Interviewer: What surface of the target does the binder cover?

Designer: A patch of strands, loops and helix on a DUF6881 domain-containing protein from Pelagibius. The binder is a nanobody, numbered sequentially along its chain. Every structure and outcome here is computed, not measured.

Interviewer: The target sequence is: MTRTYLACLWHHEHPDEPVELYSELDSKRWELRKVEVYRKGHGDVAGPGVQTGDTRLGEAPCPPLEEIAATPELEPRVITKEEFEAVWRRYATSQ

The starting nanobody is: QVQLQESGGGLVQPGGSLRLSCAASGTLVDRFGMGWYRQAPGKERELVASIYSWIGTSYAESVEGRFTISRDNVKNTLYLQMNSLKPEDTAMYYCRDERTQSWGQGTQVTVSS

The predicted pose of the binder on its target:
Amino acid sequence: MTRTYLACLWHHEHPDEPVELYSELDSKRWELRKVEVYRKGHGDVAGPGVQTGDTRLGEAPCPPLEEIAATPELEPRVITKEEFEAVWRRYATSQ
Amino acid sequence: QVQLQESGGGLVQPGGSLRLSCAASGTLVDRFGMGWYRQAPGKERELVASIYSWIGTSYAESVEGRFTISRDNVKNTLYLQMNSLKPEDTAMYYCRDERTQSWGQGTQVTVSS
């Protein structure tokens, strides 16, 4: 199964919303794993058998990169599996 | 052709509540993202709340805890529940389809005693 990994900066001033989002996407662009990183530096995760905080996998397929990038508040980029795994390990083992 | 029609505005006293609706056609409210914006006289249009299908909701700091964005995918309609309204919330409120950057015509909210 082909997988895509996405990082997205979310530009806003709200203290209780994520500022970085990381997604592992399946071939139909459904989220398999997600990390949300907050302004204060903590993060929450969602994936098979794991969920912390209020973070949940998306309820629809992730849109194509160019649609996300057209939104001024969002700054997406494709990342590697290795980049995603590093972020995942950092936050999935934090308590 | 995307068409967005807001309704539910009106005159309300401070501390009151209103629920705005945005009926959509030519787009699906759950496909990408939708937003509520407002513009007071002499000011720039500002984002109030947004909802993105793979992210969730976000709110301007000035409305956090008082306003709630939601949608009904069956009716293809976006909502903004506004509670604890203040005079500074007085503005024309617009919905926007974030995928196409299409705007509705707006609905006036006036908070005054």

What does asparagine in place of the binder's Ser58 do?

Designer: This CDR2 serine has no assignable contacts, because the starting design cannot be placed reliably. Predicted binding is essentially unchanged. The placement stays uncertain, and the start remains the template, the best design so far.

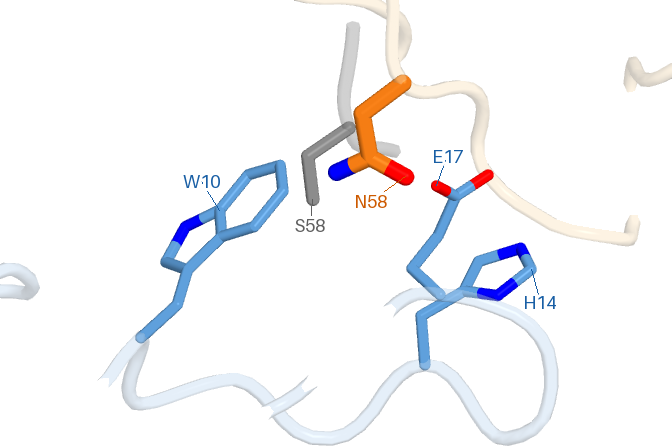
Asparagine in place of Ser58 near target Trp10, His14 and Glu17, with old side chains gray, new ones orange and target residues blue. Here and below, any dashes link polar atoms that lie close in one sampled model; the text counts only contacts that most of the models share.

Interviewer: What about leucine in place of both Asp30 in CDR1 and Trp54 in CDR2, with serine in place of Tyr59?

Designer: None has known partners. The mutant is a poorer predicted binder. It too lacks a trustworthy pose, so contacts offer no explanation.

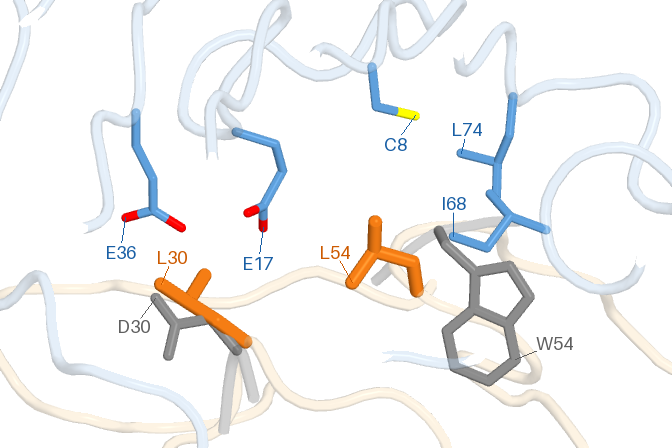
Leucine in place of Trp54 and Asp30, with target Glu36, Ile68 and Leu74.

Interviewer: And tyrosine in place of Phe32 and Ser53, plus valine in place of Trp54?

Designer: Their contacts are equally undefined. The calculation disfavors this mutant, and its position on the target remains unresolved.

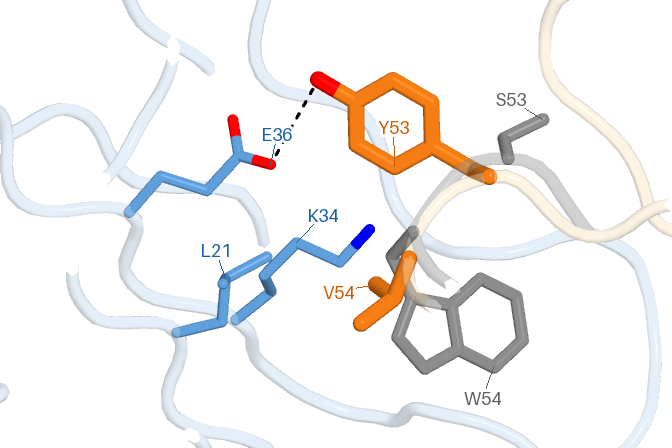
Valine in place of Trp54 and tyrosine in place of Ser53, with target Leu21, Lys34 and Glu36.

Interviewer: Take valine in place of Phe32, proline in place of Thr57 and phenylalanine in place of Glu98.

Designer: These lie in CDR1, CDR2 and CDR3 respectively, with no established contacts. Predicted affinity rises, and this becomes the template. A credible pose emerges: Val32 rests on target Pro63 and Glu67, Phe98 meets target Thr71, and Pro57 grazes target Glu17. Removing a negative charge may suit this acidic surface, though no mutation can be credited alone.

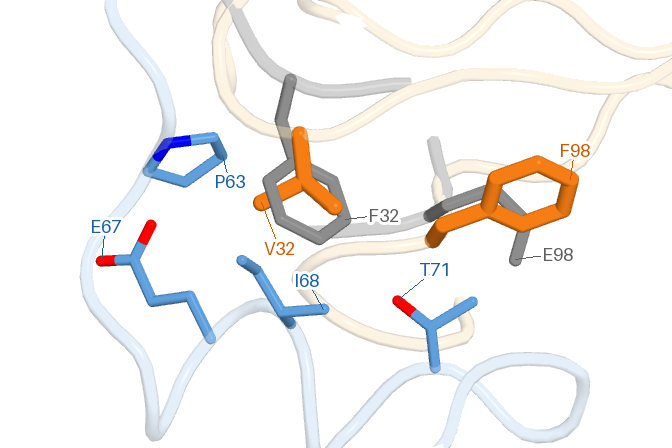
Valine in place of Phe32 and phenylalanine in place of Glu98, with target Pro63, Glu67 and Thr71.

Interviewer: What of aspartate in place of Leu28, alanine in place of Arg31 and proline in place of Ser58?

Designer: In CDR1, Leu28 has no lasting contact and Arg31 forms a salt bridge with target Glu67. Ser58 lies against target Trp10 and Glu17. The mutant is predicted to improve binding greatly and becomes the template. Its new residues do little directly, with only Ala31 brushing target Pro63. However, binder Leu47, Ser50 and Tyr52 all gain contact with target Glu73, while Trp54 leaves target Glu31. The binder probably settles into a better fit.

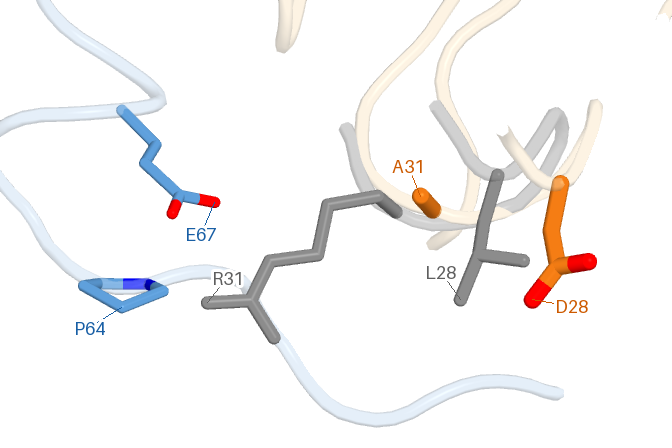
Alanine in place of Arg31 and aspartate in place of Leu28, with target Pro64 and Glu67.

Interviewer: How does arginine in place of Gly56 fare?

Designer: This CDR2 glycine only skims target Lys34 and Arg56. The calculation favors the mutation, which joins the template. The new arginine lies along the target's Arg56, Gly58 and Glu59, forming a salt bridge with that glutamate, and binder Arg99 gains another with target Glu67. A long, positive side chain plausibly reaches acid that glycine cannot.

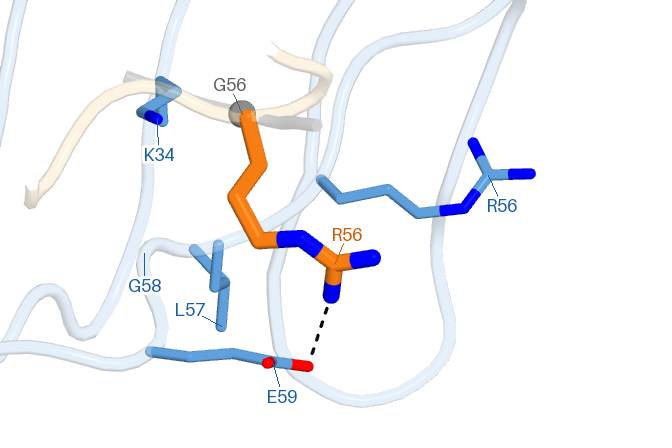
Arginine in place of Gly56, with target Arg56, Gly58 and Glu59.

Interviewer: Consider leucine in place of Ser53 and Phe98, with phenylalanine in place of Tyr59.

Designer: Ser53, in CDR2, grazes target Ala60, and Phe98 covers target Thr71 and Pro72. Tyr59 sits against target Trp10, Glu17, Pro18 and Glu36, hydrogen bonding to Glu36 and Tyr38. Predicted affinity falls sharply. No reliable pose survives. Losing the tyrosine hydroxyl could matter, but so could either leucine.

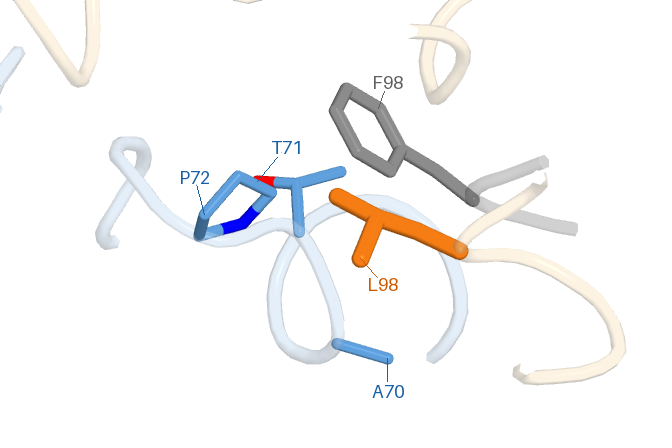
Leucine in place of Phe98, overlaid on the template's pose, with target Ala70, Thr71 and Pro72.

Interviewer: What about just valine in place of Ile55?

Designer: This CDR2 isoleucine nestles against target Trp10 and Leu21. The mutant is inferior by the score. Valine keeps both partners and even adds a backbone hydrogen bond to target Lys34, but being one carbon smaller, it may fill the hydrophobic spot less well.

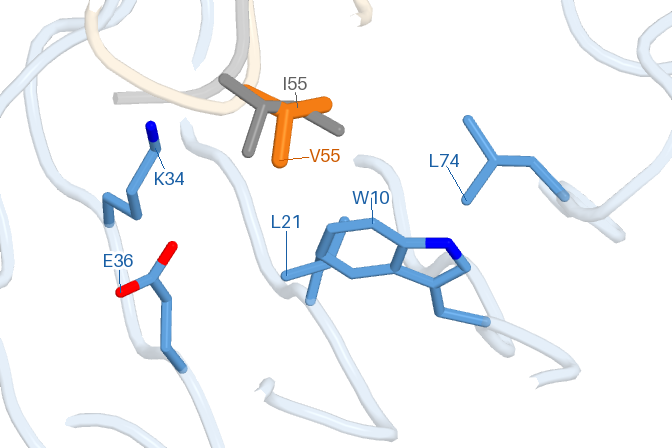
Valine in place of Ile55, with target Trp10, Leu21 and Lys34.

Interviewer: Suppose we have threonine in place of Trp54, histidine in place of Tyr59 and phenylalanine in place of Arg96.

Designer: Trp54 contacts target Cys62, Pro63, Ile68 and Leu74, with a backbone hydrogen bond to Lys34. Tyr59 bonds to target Glu36 and Tyr38, and Arg96, in CDR3, brushes target Pro72. The combination is predicted to impair binding severely. The placement becomes uncertain, perhaps because two well-packed aromatics shrink at once.

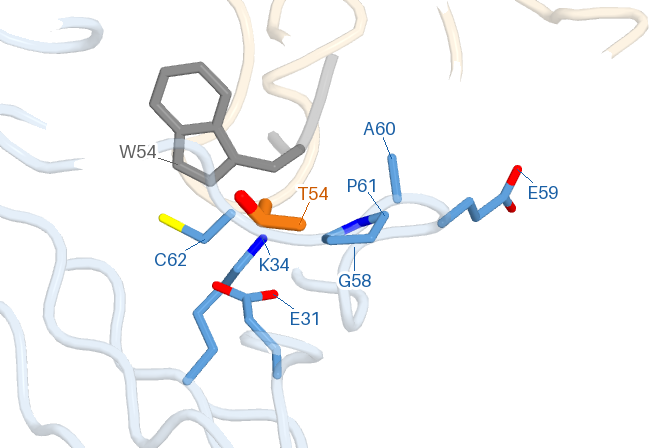
Threonine in place of Trp54, with target Lys34, Pro61 and Cys62.

Interviewer: And tyrosine in place of Trp54, with leucine in place of Phe98 and Gln101?

Designer: Trp54 and Phe98 supply the packing just described, while Gln101 in CDR3 hydrogen bonds to the backbone of target Ala70. This is a much poorer predicted binder. It has no dependable pose. Tyrosine offers less nonpolar surface than tryptophan, and a leucine side chain cannot hydrogen bond, so several losses may add up.

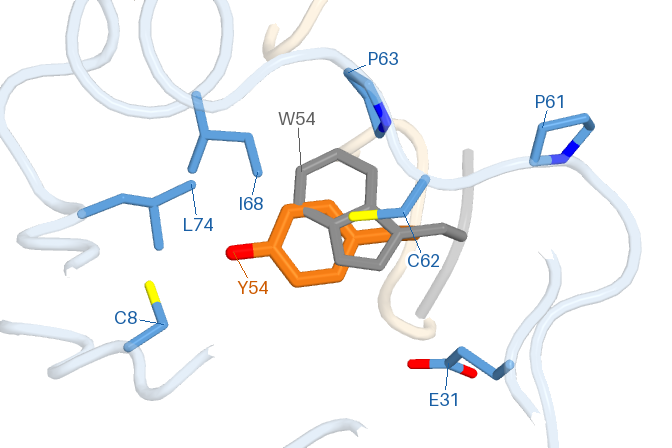
Tyrosine in place of Trp54, with target Cys62, Pro63, Ile68 and Leu74.

Interviewer: What happens with leucine in place of Val32?

Designer: Valine rests on target Pro63 and Glu67. Predicted affinity falls. Leucine keeps those contacts and reaches target Thr71, but binder Phe98 loses its hold on that threonine. The larger side chain seems to crowd its neighbor.

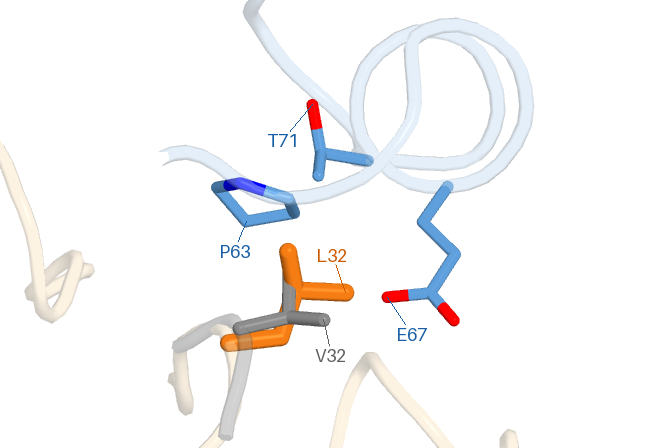
Leucine in place of Val32, with target Pro63, Glu67 and Thr71.

Interviewer: And leucine in place of Tyr52?

Designer: This CDR2 tyrosine touches target Trp10, Thr71, Glu73 and Leu74, and hydrogen bonds to Glu73. The calculation strongly disfavors the mutation. That one change leaves the binder without a credible pose, suggesting that hydrophobicity alone cannot replace the ring and its hydroxyl.

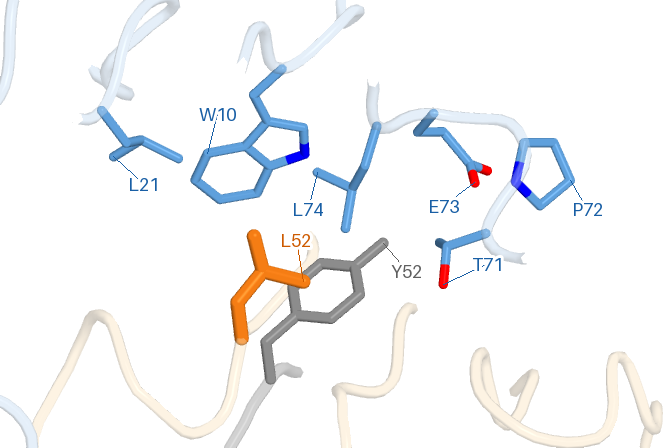
Leucine in place of Tyr52, with target Trp10, Thr71, Glu73 and Leu74.

Interviewer: What about glycine in place of Ser53 and Gln101, with leucine in place of Ile55?

Designer: Ser53 skims target Ala60, Gln101 bonds to target Ala70, and Ile55 meets target Trp10 and Leu21. By the score, the mutant is far inferior. Its pose is unresolved. Glycines may loosen the loops and leucine branches differently, but their effects cannot be separated.

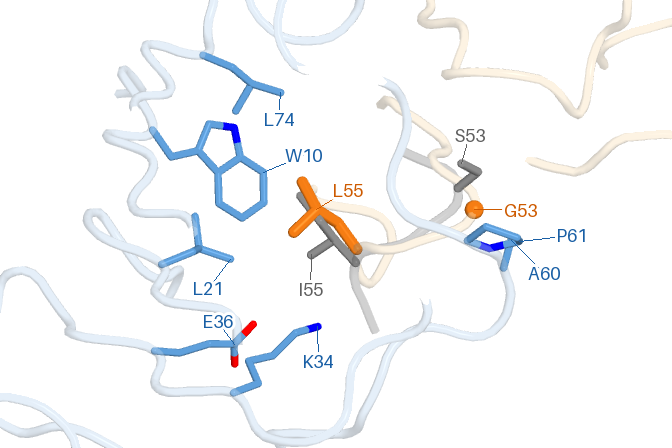
Leucine in place of Ile55 and glycine in place of Ser53, with target Trp10, Leu21 and Ala60.

Interviewer: Take lysine in place of Tyr52, and arginine in place of Trp54 and Tyr59.

Designer: Both tyrosines flank target Trp10, and Trp54 covers the patch around target Ile68. Predicted affinity drops steeply. The binder can no longer be placed with confidence. Even on an acidic target, positive charge apparently cannot substitute for aromatic packing.

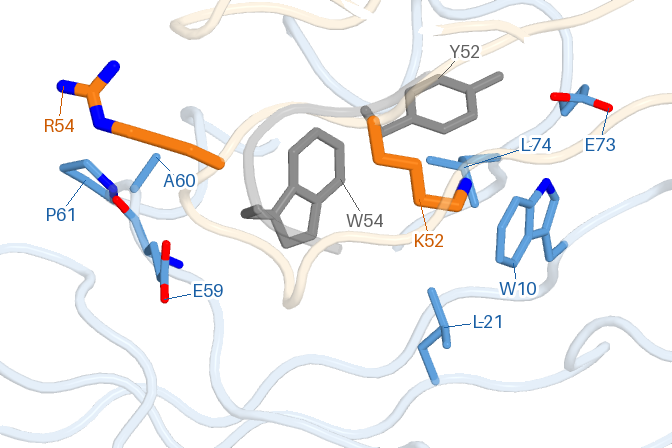
Arginine in place of Trp54 and lysine in place of Tyr52, overlaid on the template's pose, with target Trp10, Glu73 and Leu74.

Interviewer: How about threonine in place of Ser53, leucine in place of Tyr59 and histidine in place of Phe98?

Designer: Ser53 has its light contact with target Ala60, Tyr59 its bonds to target Glu36 and Tyr38, and Phe98 its seat on target Thr71 and Pro72. The mutant is heavily disfavored by the calculation. No clear pose remains, possibly because Tyr59's bonds go while position 98 turns more polar.

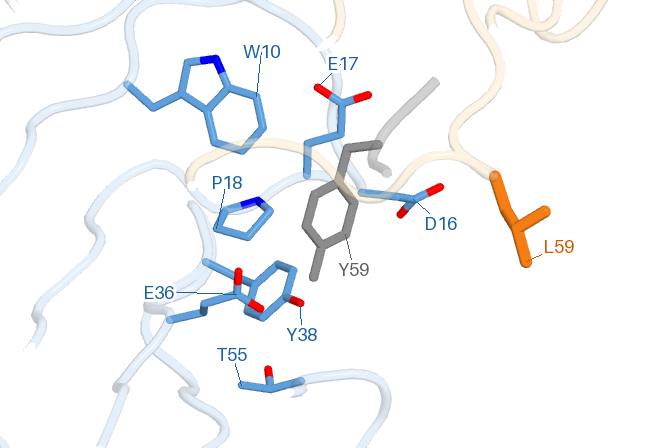
Leucine in place of Tyr59, overlaid on the template's pose, with target Trp10, Glu36 and Tyr38.

Interviewer: What does tryptophan in place of Tyr52 do?

Designer: The tyrosine sits among target Trp10, Thr71 and Leu74, bonded to Glu73. The mutation is predicted to impair binding greatly. The pose is again unreliable. Taken with the leucine mutant, this suggests the site needs tyrosine's particular size and hydroxyl.

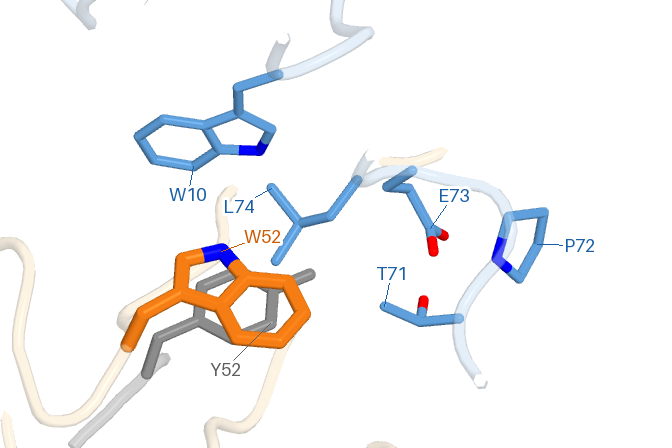
Tryptophan in place of Tyr52, with target Trp10, Thr71, Glu73 and Leu74.

Interviewer: And alanine in place of Ser50, aspartate in place of Tyr59 and tyrosine in place of Arg96?

Designer: Ser50, in CDR2, hydrogen bonds to target Glu73, Tyr59 to target Glu36 and Tyr38, and Arg96 grazes target Pro72. The result is a far poorer predicted binder. Ala50 only brushes target Trp10 and Glu73, and Asp59 and Tyr96 find no stable partner. Binder Phe98 gains target Glu73, but Leu47 loses target Pro72, Ile55 loses target Trp10, and Arg99 loses its salt bridge. Nearby target glutamates may repel the aspartate, though it does not act alone.

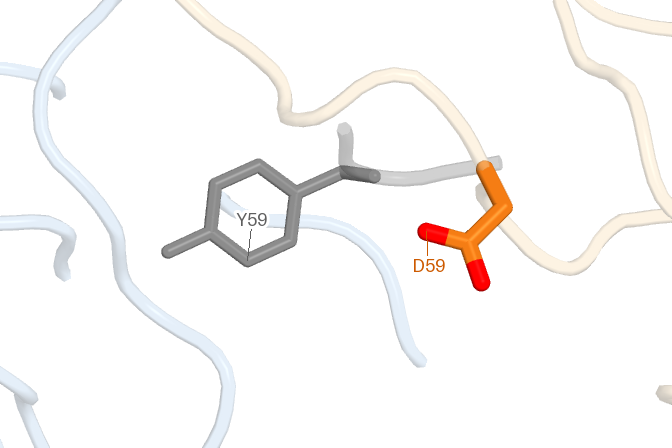
Aspartate in place of Tyr59, with no target residue close enough to draw.

Interviewer: Which design is best overall?

Designer: The template carrying Asp28, Ala31, Val32, Arg56, Pro57, Pro58 and Phe98. It has a confident modelled interface and is a far better predicted binder than the start: QVQLQESGGGLVQPGGSLRLSCAASGTDVDAVGMGWYRQAPGKERELVASIYSWIRPPYAESVEGRFTISRDNVKNTLYLQMNSLKPEDTAMYYCRDFRTQSWGQGTQVTVSS

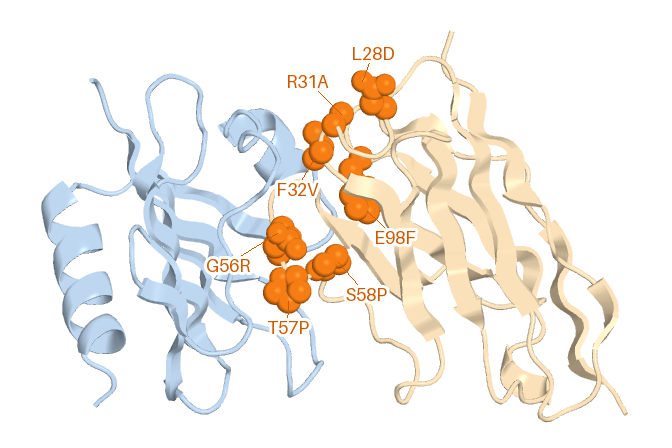
The final complex, with the target pale blue, the binder pale orange and side chains that differ from the start as orange spheres.

Interviewer: So what does this target want from a binder?

Designer: The predictions favor an aromatic CDR2 core. Tyr52 has the clearest support, packing beside target Trp10 and bonding, like Ser50, to target Glu73. Trp54 covers a hydrophobic patch, and Tyr59 bonds to target Glu36 and Tyr38, though both are only changed alongside other residues. Isoleucine suits position 55, and compact valine at 32 leaves room for Phe98 on target Thr71 and Pro72. Around that core, binder Arg56 and Arg99 pair with target Glu59 and Glu67, while Gln101 bonds to the backbone of target Ala70. The calculations argue against trading the core aromatics for small or charged residues, resizing Tyr52, trimming Ile55 or enlarging Val32.